User: The target is the heme-degrading monooxygenase HmoA from Actinomycetes.

Target sequence: MILEVALIDIRPGEEEAFAAAYRKAHPIVRGTPGFRSIRMTRGVESPSRFVLLVEWDSVEAHLENFRASERFNEWRGLIGQYFAGPPLVEHFTDVPTDA

Starting nanobody, numbered sequentially like the target: EVQVVESGGGLVQPGGSLRLSCAASGFSLSDALNAIAWYRQAPGNQHERVAIIFGSGRTKYPDSVKGRFTISRDNAKNTGYLQMNSLKSEDTAVYYCARIRFELRTDDVYIYWGQGTQVTVSS

Co-folded model of the target and the binder:
């Protein structure tokens, strides 16, 4: 289990259009083998900044099943026009609480 | 500097076999951020991906070739291979090796194409 964290800066004034596009696009990610969950969040202090949170079985599931697929092209085709620049993407594992 | 070079194309009869090679330079096939894929294109058609092998060694095939084509690699030689069995006339195409590079710190995916090698399946 890993958490993808994508920091997405949106062009000022396009935030609502981006959010609407995300609502149409998120089912594409859900259909991916190895997908667990998706959540989009919007900055309170910086309303043009969004953080996408996606749980995957592994980094390999994210890259091999999503990034290398037509699902990714469809996803980027719906939401990518609003990006102010490339998203910053990193992957995280849980810090265990029940070892 | 990054390069993939195909070889092994040719003429073969229906039901025959052929093995294509993809020599890679400028990157490592075992790097998790790289995959090697084979695409084909017949005249008038778009490119179709027929095999991919990831840095992990995991492979994928579309239904059109599953069970007949096998992608593999030799990390020591930095070379990928496509074994094509039970060839049909519909498999006639130019076959391209491609490096697919994933950016880990962005969502970018880059494709680096080879020059192509002709495969003709004909009586």
């Amino acid at each position: 289990m890993i958490l993808e964290v994508a920091l997405i800066d949106i062009r000022p004034g396009e935030e609502e259009a981006f959010a609407a596009a995300y609502r149409k696009a998120h089912p594409i990610v859900r259909g991916t083998p190895g997908f667990r969950s998706i959540r989009m969040t919007r900055g309170v202090e910086s309303p043009s900044r969004f953080v996408l949170l996606v749980e995957w079985d592994s980094v390999e599931a994210h890259l091999e099943n999503f990034r290398a697929s037509e699902r990714f092209n469809e996803w980027r085709g719906l939401i990518g026009q609003y990006f102010a620049g490339p998203p910053l993407v990193e992957h995280f594992t849980d810090v265990p609480t029940d070892a | 500097e990054v390069q993939v070079v195909e070889s092994g194309g040719g003429l073969v009869q229906p039901g025959g076999s052929l093995r294509l090679s993809c020599a890679a330079s400028g990157f490592s096939l075992s790097d998790a951020l790289n995959a090697i894929a084979w695409y084909r294109q017949a005249p008038g058609n778009q490119h179709e991906r027929v095999a991919i092998i990831f840095g992990s060694g995991r492979t994928k095939y579309p239904d059109s070739v599953k069970g007949r084509f096998t992608i593999s690699r030799d990390n020591a030689k930095n070379t990928g291979y496509l074994q094509m069995n039970s060839l049909k006339s519909e498999d006639t195409a130019v076959y391209y090796c491609a490096r697919i590079r994933f950016e880990l710190r962005t969502d970018d995916v880059y494709i680096y194409w080879g020059q192509g090698t002709q495969v003709t399946v004909s009586s």

Advisor: All structures and binding outcomes here are computed, not measured.

User: The binder's Glu103 hydrogen-bonds through its backbone to target Arg67, while its Arg105 pairs backbones with target Val89 and forms a salt bridge with Glu90. Is my colleague right that Glu103→Trp with Arg105→Asn weakens binding?

Advisor: Yes, predicted binding is far weaker, and the starting design remains the incumbent. No reliable pose emerges. Asparagine cannot keep the salt bridge, which may matter, but the bulky tryptophan could also be responsible.

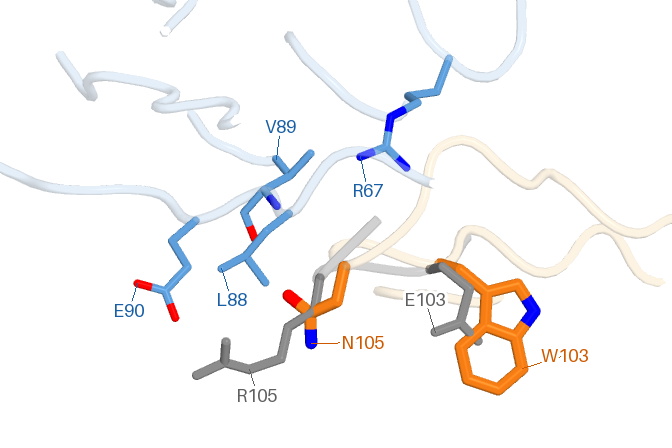
Arg105→Asn and Glu103→Trp are overlaid on the earlier pose near target Arg67, Val89 and Glu90, with old side chains gray, new ones orange and target residues blue. Dashes in these pictures mark polar contacts in a single prediction; a bond that most other predictions lack is treated as absent in the text.

User: Binder Leu104, in CDR3, rests against target His91. Is Leu104→Phe better, worse or equivalent?

Advisor: Much worse, by prediction, and the binder can no longer be placed with confidence. Both side chains are hydrophobic, so the likely problem is the size and rigidity of the ring.

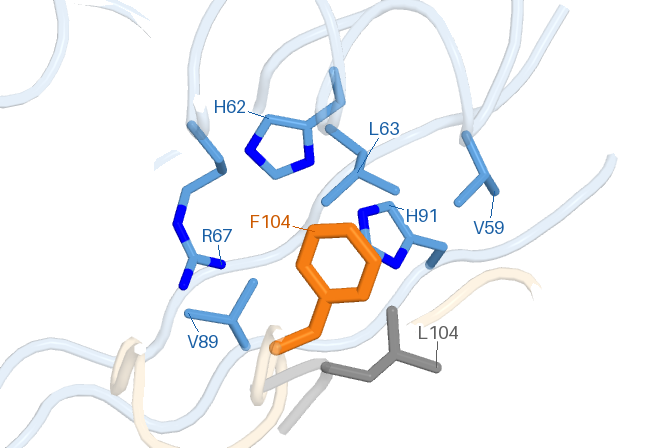
Leu104→Phe is shown among target residues including Leu63, Val89 and His91.

User: Binder Ala32 grazes target Leu63, and binder Val109 lies against target Arg67. Is it correct that Ala32→Tyr with Val109→Asn outperforms the incumbent?

Advisor: Correct, it is predicted to bind better and becomes the incumbent. Tyr32 covers target Val59 and Leu63, while Asn109 hydrogen-bonds to both the backbone and side chain of target Arg67 and touches Phe72. The backbone pairing with target Val89 also shifts from binder Arg105 to Leu104. A ring on a hydrophobic patch and an amide beside polar partners both make sense, though their contributions cannot be separated.

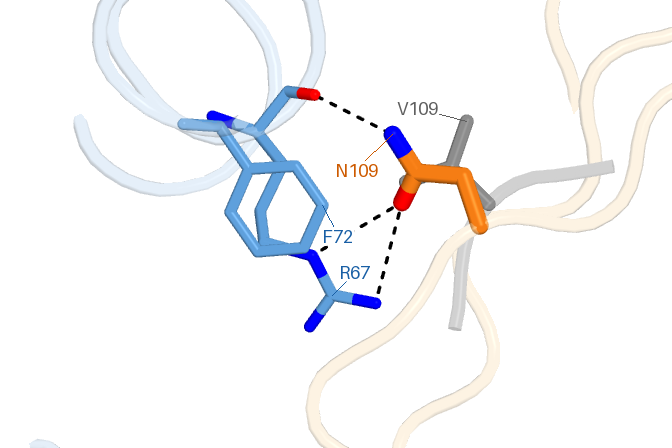
Val109→Asn is shown with target Arg67 and Phe72.

User: Binder Arg58, in CDR2, forms a salt bridge with target Glu64 and a hydrogen bond with Asn65. Where does Arg58→Tyr land relative to the incumbent?

Advisor: Far below it in the predictions, with no dependable pose. Tyrosine is neutral, so the design probably suffers from losing the positive charge opposite target Glu64.

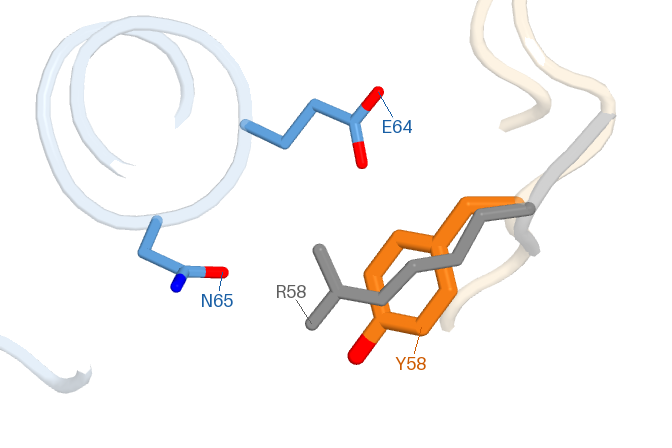
Arg58→Tyr is overlaid on the earlier pose beside target Glu64 and Asn65.

User: Binder Tyr32 covers target Val59 and Leu63, and binder Glu103 and Asn109 both hydrogen-bond to target Arg67. Do Tyr32→Ile, Glu103→Asn and Asn109→Gln together gain affinity?

Advisor: No, they reduce predicted affinity. Ile32 touches target Glu60 instead of the hydrophobic pair. Gln109 keeps the bond to the backbone of target Arg67 but loses the second bond and the Phe72 contact, while Asn103 preserves its backbone bond. The losses at binder positions 32 and 109 seem the likelier causes.

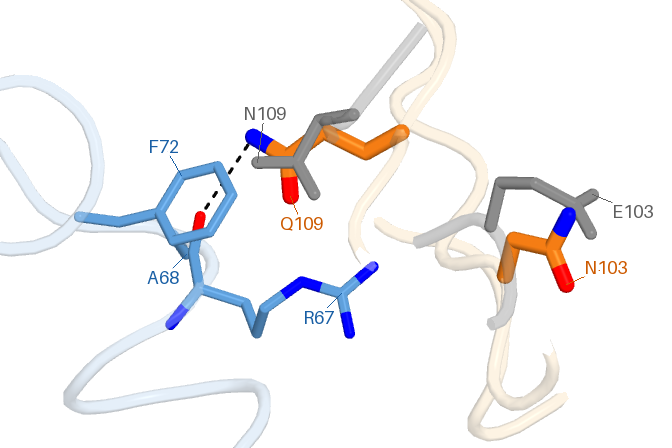
Asn109→Gln and Glu103→Asn are shown with target Arg67, Ala68 and Phe72.

User: Binder Arg101 has no steady target contact, Thr106 brushes target Arg67, Pro86, Pro87 and Val89, and binder Asn109 bonds to target Arg67. Would Arg101→Val, Thr106→Ser and Asn109→Gln make a stronger or weaker candidate?

Advisor: Much weaker, the prediction suggests, and it offers no trustworthy pose. Glutamine may again be too long at 109, or Arg101 may help shape the binder's loop, but there are no contacts to settle it.

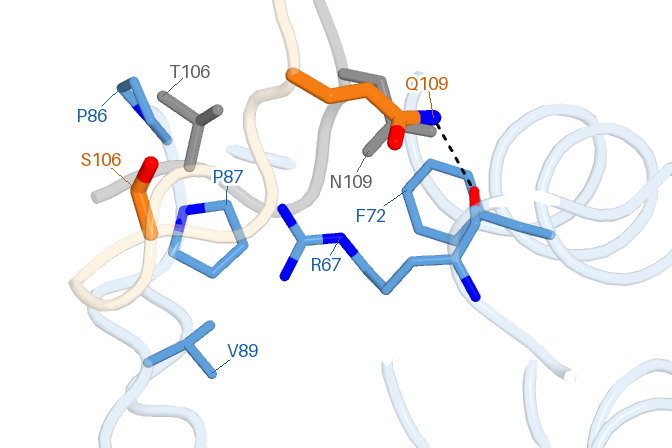
Asn109→Gln and Thr106→Ser are shown near target Arg67, Phe72, Pro86 and Pro87.

User: Binder Lys60 hydrogen-bonds to target Asn65 and the backbone of Glu64, and the backbone of binder Glu103 bonds to target Arg67. My colleague expects poorer binding from Lys60→Ser with Glu103→Trp. Do you agree?

Advisor: Yes, computed binding falls sharply, and the pose is uncertain. Serine is probably too short to reach the lysine's partners. However, Trp103 also appears in an earlier poor design, so the blame cannot go to serine alone.

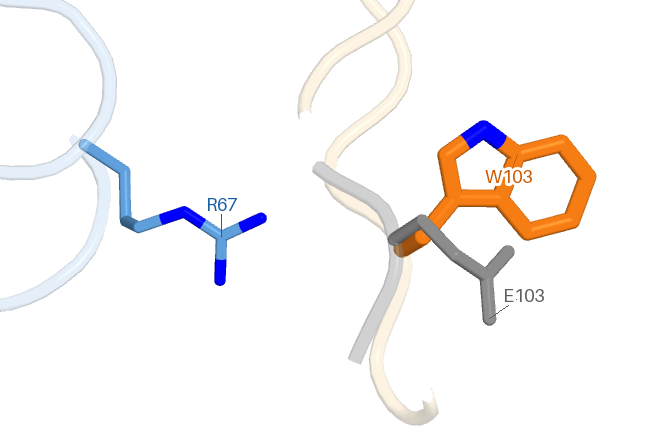
Glu103→Trp is shown beside target Arg67.

User: Binder Phe54 lies on target Glu64 and Ala68, and binder Phe102 on target Leu63, Arg67 and Ala68. How do you rate Phe54→Thr with Phe102→Met: better, worse or equivalent?

Advisor: Far worse as modelled, with no convincing placement. Both rings lie against the same helical stretch of the target, and a small threonine and a flexible methionine probably cannot replace those broad surfaces.

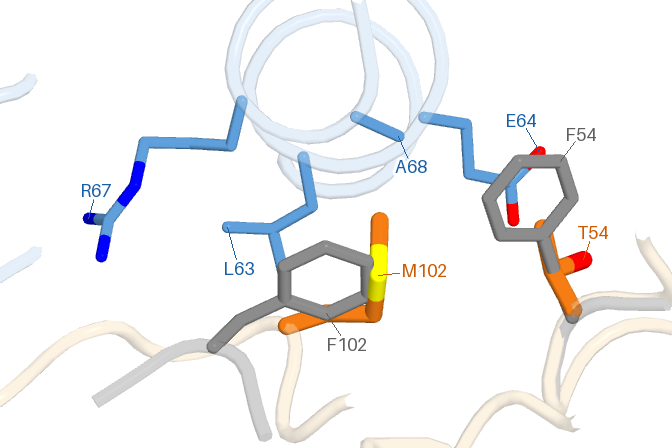
Phe102→Met and Phe54→Thr are overlaid on the earlier pose near target Leu63, Glu64, Arg67 and Ala68.

User: Binder Phe102 sits on that helix, Leu104 contacts target Val89 and His91, and binder Asp108 forms a salt bridge with target Arg76. Is it fair to say that Phe102→Trp, Leu104→Met and Asp108→Leu beat the incumbent?

Advisor: No, the design is predicted to underperform badly. Trp102 keeps the same helix contacts, but Met104 has no steady partner. Leu108 keeps a backbone bond to target Arg67 and touches Pro86, while binder Asp107 takes over the salt bridge. Binder Lys60 also loses its bond to the backbone of target Glu64. Several small losses may add up, but none clearly explains so large a drop.

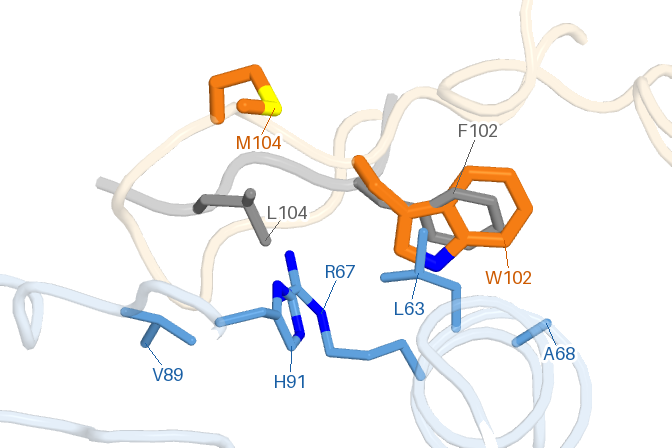
Leu104→Met and Phe102→Trp are shown with target Leu63, Arg67, Ala68, Val89 and His91.

User: Binder Ser56 hydrogen-bonds to target Glu64, and binder Asn109 to target Arg67. Where does Ser56→Asp with Asn109→Leu stand against the incumbent?

Advisor: Far below it in predicted binding, and without a reliable pose. Aspartate would put a negative charge beside target Glu64, and leucine's side chain cannot form hydrogen bonds. Either could be costly.

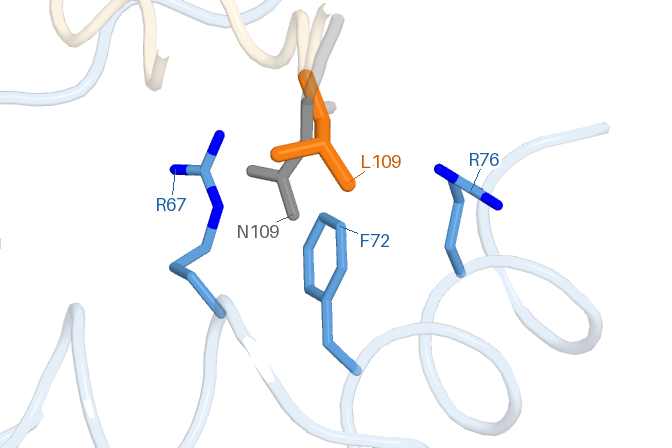
Asn109→Leu is overlaid on the earlier pose near target Arg67, Phe72 and Arg76.

User: Binder Tyr32 and Phe102 both touch target Leu63, and binder Asp108 pairs with target Arg76. Does combining Tyr32→Ala, Phe102→Gly and Asp108→Arg raise affinity?

Advisor: No, expected affinity drops steeply, and no clear binding arrangement remains. Removing two rings strips away packing surface, and glycine may loosen CDR3. The arginine's own effect cannot be read from this combination.

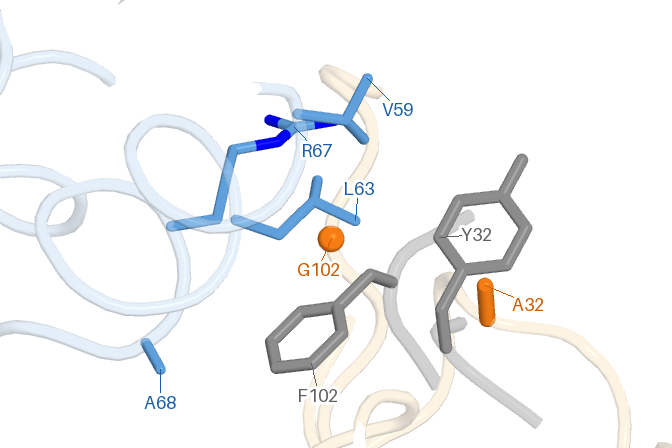
Phe102→Gly and Tyr32→Ala are shown with target Val59, Leu63, Arg67 and Ala68.

User: Binder Ser30 makes no steady contact, Arg105 now rests on target Leu88, and binder Asp108 has its salt bridge to target Arg76. Would Ser30→Thr, Arg105→Lys and Asp108→Arg be stronger or weaker?

Advisor: Stronger, according to the prediction, so this becomes the incumbent. Thr30 still has no steady partner, while Lys105 keeps target Leu88 and adds a salt bridge to Glu90. Arg108 retains a backbone bond to target Arg67 but sits near the like-charged Arg76, which now pairs with binder Asp107. The new salt bridges plausibly outweigh that repulsion, though no single change can be credited.

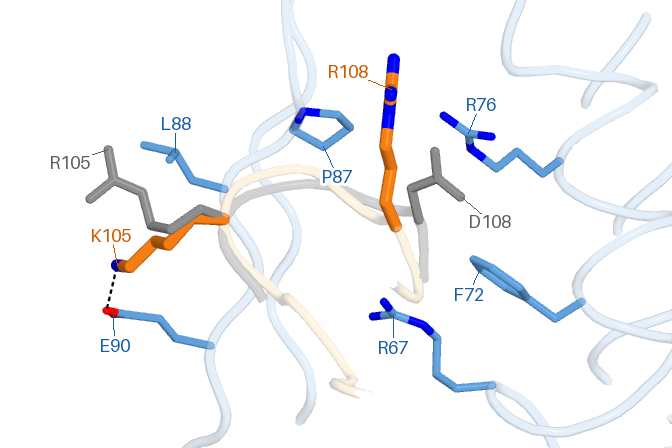
Asp108→Arg and Arg105→Lys are shown near target Arg67, Arg76, Leu88 and Glu90.

User: Binder Ser56 still hydrogen-bonds to target Glu64. My colleague thinks Ser56→Glu binds more poorly than the incumbent. What is your view?

Advisor: The prediction agrees with your colleague. Glu56 loses that bond and lies against target Glu60, another negative charge. Together with the earlier aspartate design, this suggests that an acid suits this acidic part of the target poorly.

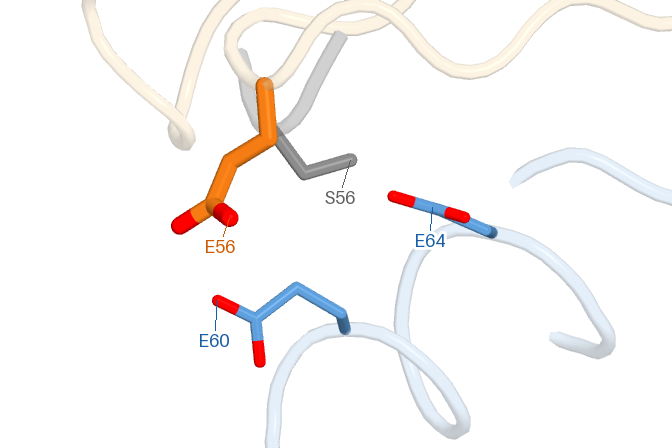
Ser56→Glu is shown with target Glu60 and Glu64.

User: Binder Arg58 pairs with target Glu64, while binder Leu104 bonds to the backbone of target Val89 and touches His91. Evaluate Arg58→Lys with Leu104→Val: better, worse or equivalent?

Advisor: About equivalent as computed, so the incumbent stays. Lys58 keeps the salt bridge, supporting the idea that charge matters there. Val104 only skims target Val89, but binder Lys105 takes over the backbone pairing. A smaller aliphatic residue at 104 therefore seems tolerable.

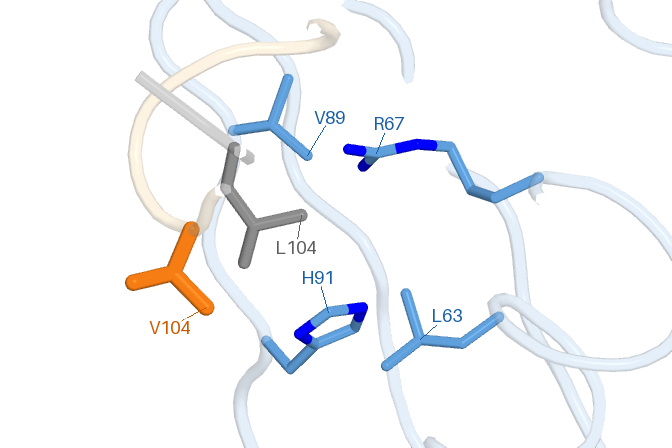
Leu104→Val is shown with target Leu63, Arg67, Val89 and His91.

User: Binder Phe102 lies on the target helix, Leu104 on target Val89 and His91, and binder Thr106 on target Pro86. Is it correct that Phe102→Val, Leu104→Trp and Thr106→Tyr outperform the incumbent?

Advisor: No, predicted binding is far poorer, and the pose is unresolved. Tryptophan may repeat phenylalanine's trouble at 104, though losing the ring at 102 or adding one at 106 could also contribute.

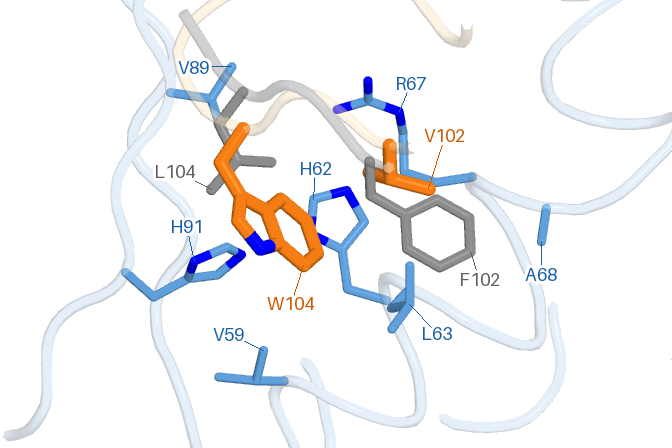
Leu104→Trp and Phe102→Val are shown near target Leu63, Arg67, Ala68, Val89 and His91.

User: Binder Ile100, in CDR3, has no steady contact with the target. Where does Ile100→Phe land?

Advisor: Far above the incumbent in predicted binding, so it is kept. Phe100 reaches target Ala68, which binder Phe54 and Phe102 also touch, and probably completes an aromatic cluster around that small side chain. The loop's contacts shift too: binder Lys105 replaces Leu104 in pairing with target Val89, and binder Thr106 replaces Glu103 in bonding to target Arg67.

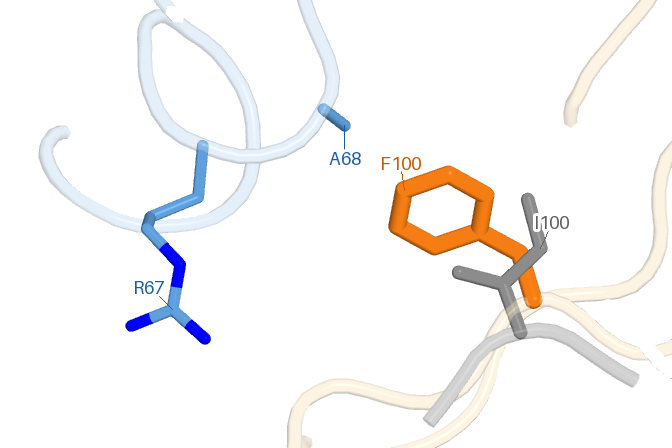
Ile100→Phe is shown with target Arg67 and Ala68.

User: Which design is best overall?

Advisor: The one carrying Ser30→Thr, Ala32→Tyr, Ile100→Phe, Arg105→Lys, Asp108→Arg and Val109→Asn. It is predicted to bind far better than the start, with a confidently modelled interface.

Its sequence: EVQVVESGGGLVQPGGSLRLSCAASGFSLTDYLNAIAWYRQAPGNQHERVAIIFGSGRTKYPDSVKGRFTISRDNAKNTGYLQMNSLKSEDTAVYYCARFRFELKTDRNYIYWGQGTQVTVSS

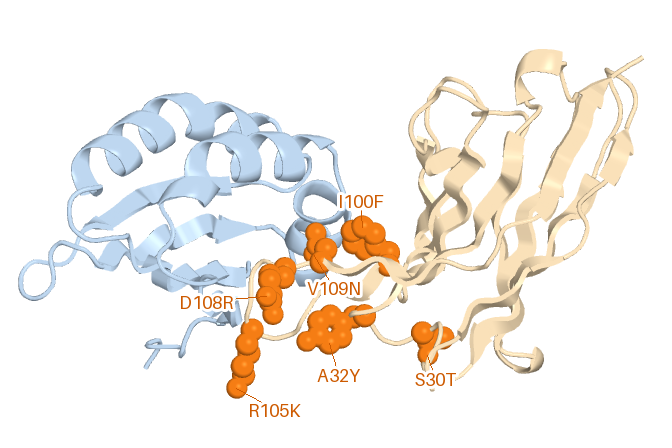
The final complex shows the target in pale blue and the binder in pale orange, with side chains that differ from the start as orange spheres.

User: What does this target want from a binder?

Advisor: The predictions favor aromatic packing on the target's helical surface from Val59 to Ala68, supplied by binder Tyr32, Phe54, Phe100 and Phe102. Of these, only Phe100 is tested alone. Facing target Glu64 and Asn65, they favor a small neutral hydrogen-bonding residue at binder position 56, a positive charge at 58 and probably lysine at 60.

In the favored design, target Arg67 is held by the CDR3 backbone and the short amide of binder Asn109. Binder Asp107 pairs with target Arg76, binder Lys105 lies along target Val89 and Glu90, and the binder's framework Arg49 bonds to the backbone of target Ala68.

The predictions argue against an acid at binder position 56, losing the charge at 58 and an aromatic ring at 104. Every design that replaces Phe102 or Asn109 also fares worse, although always alongside other changes.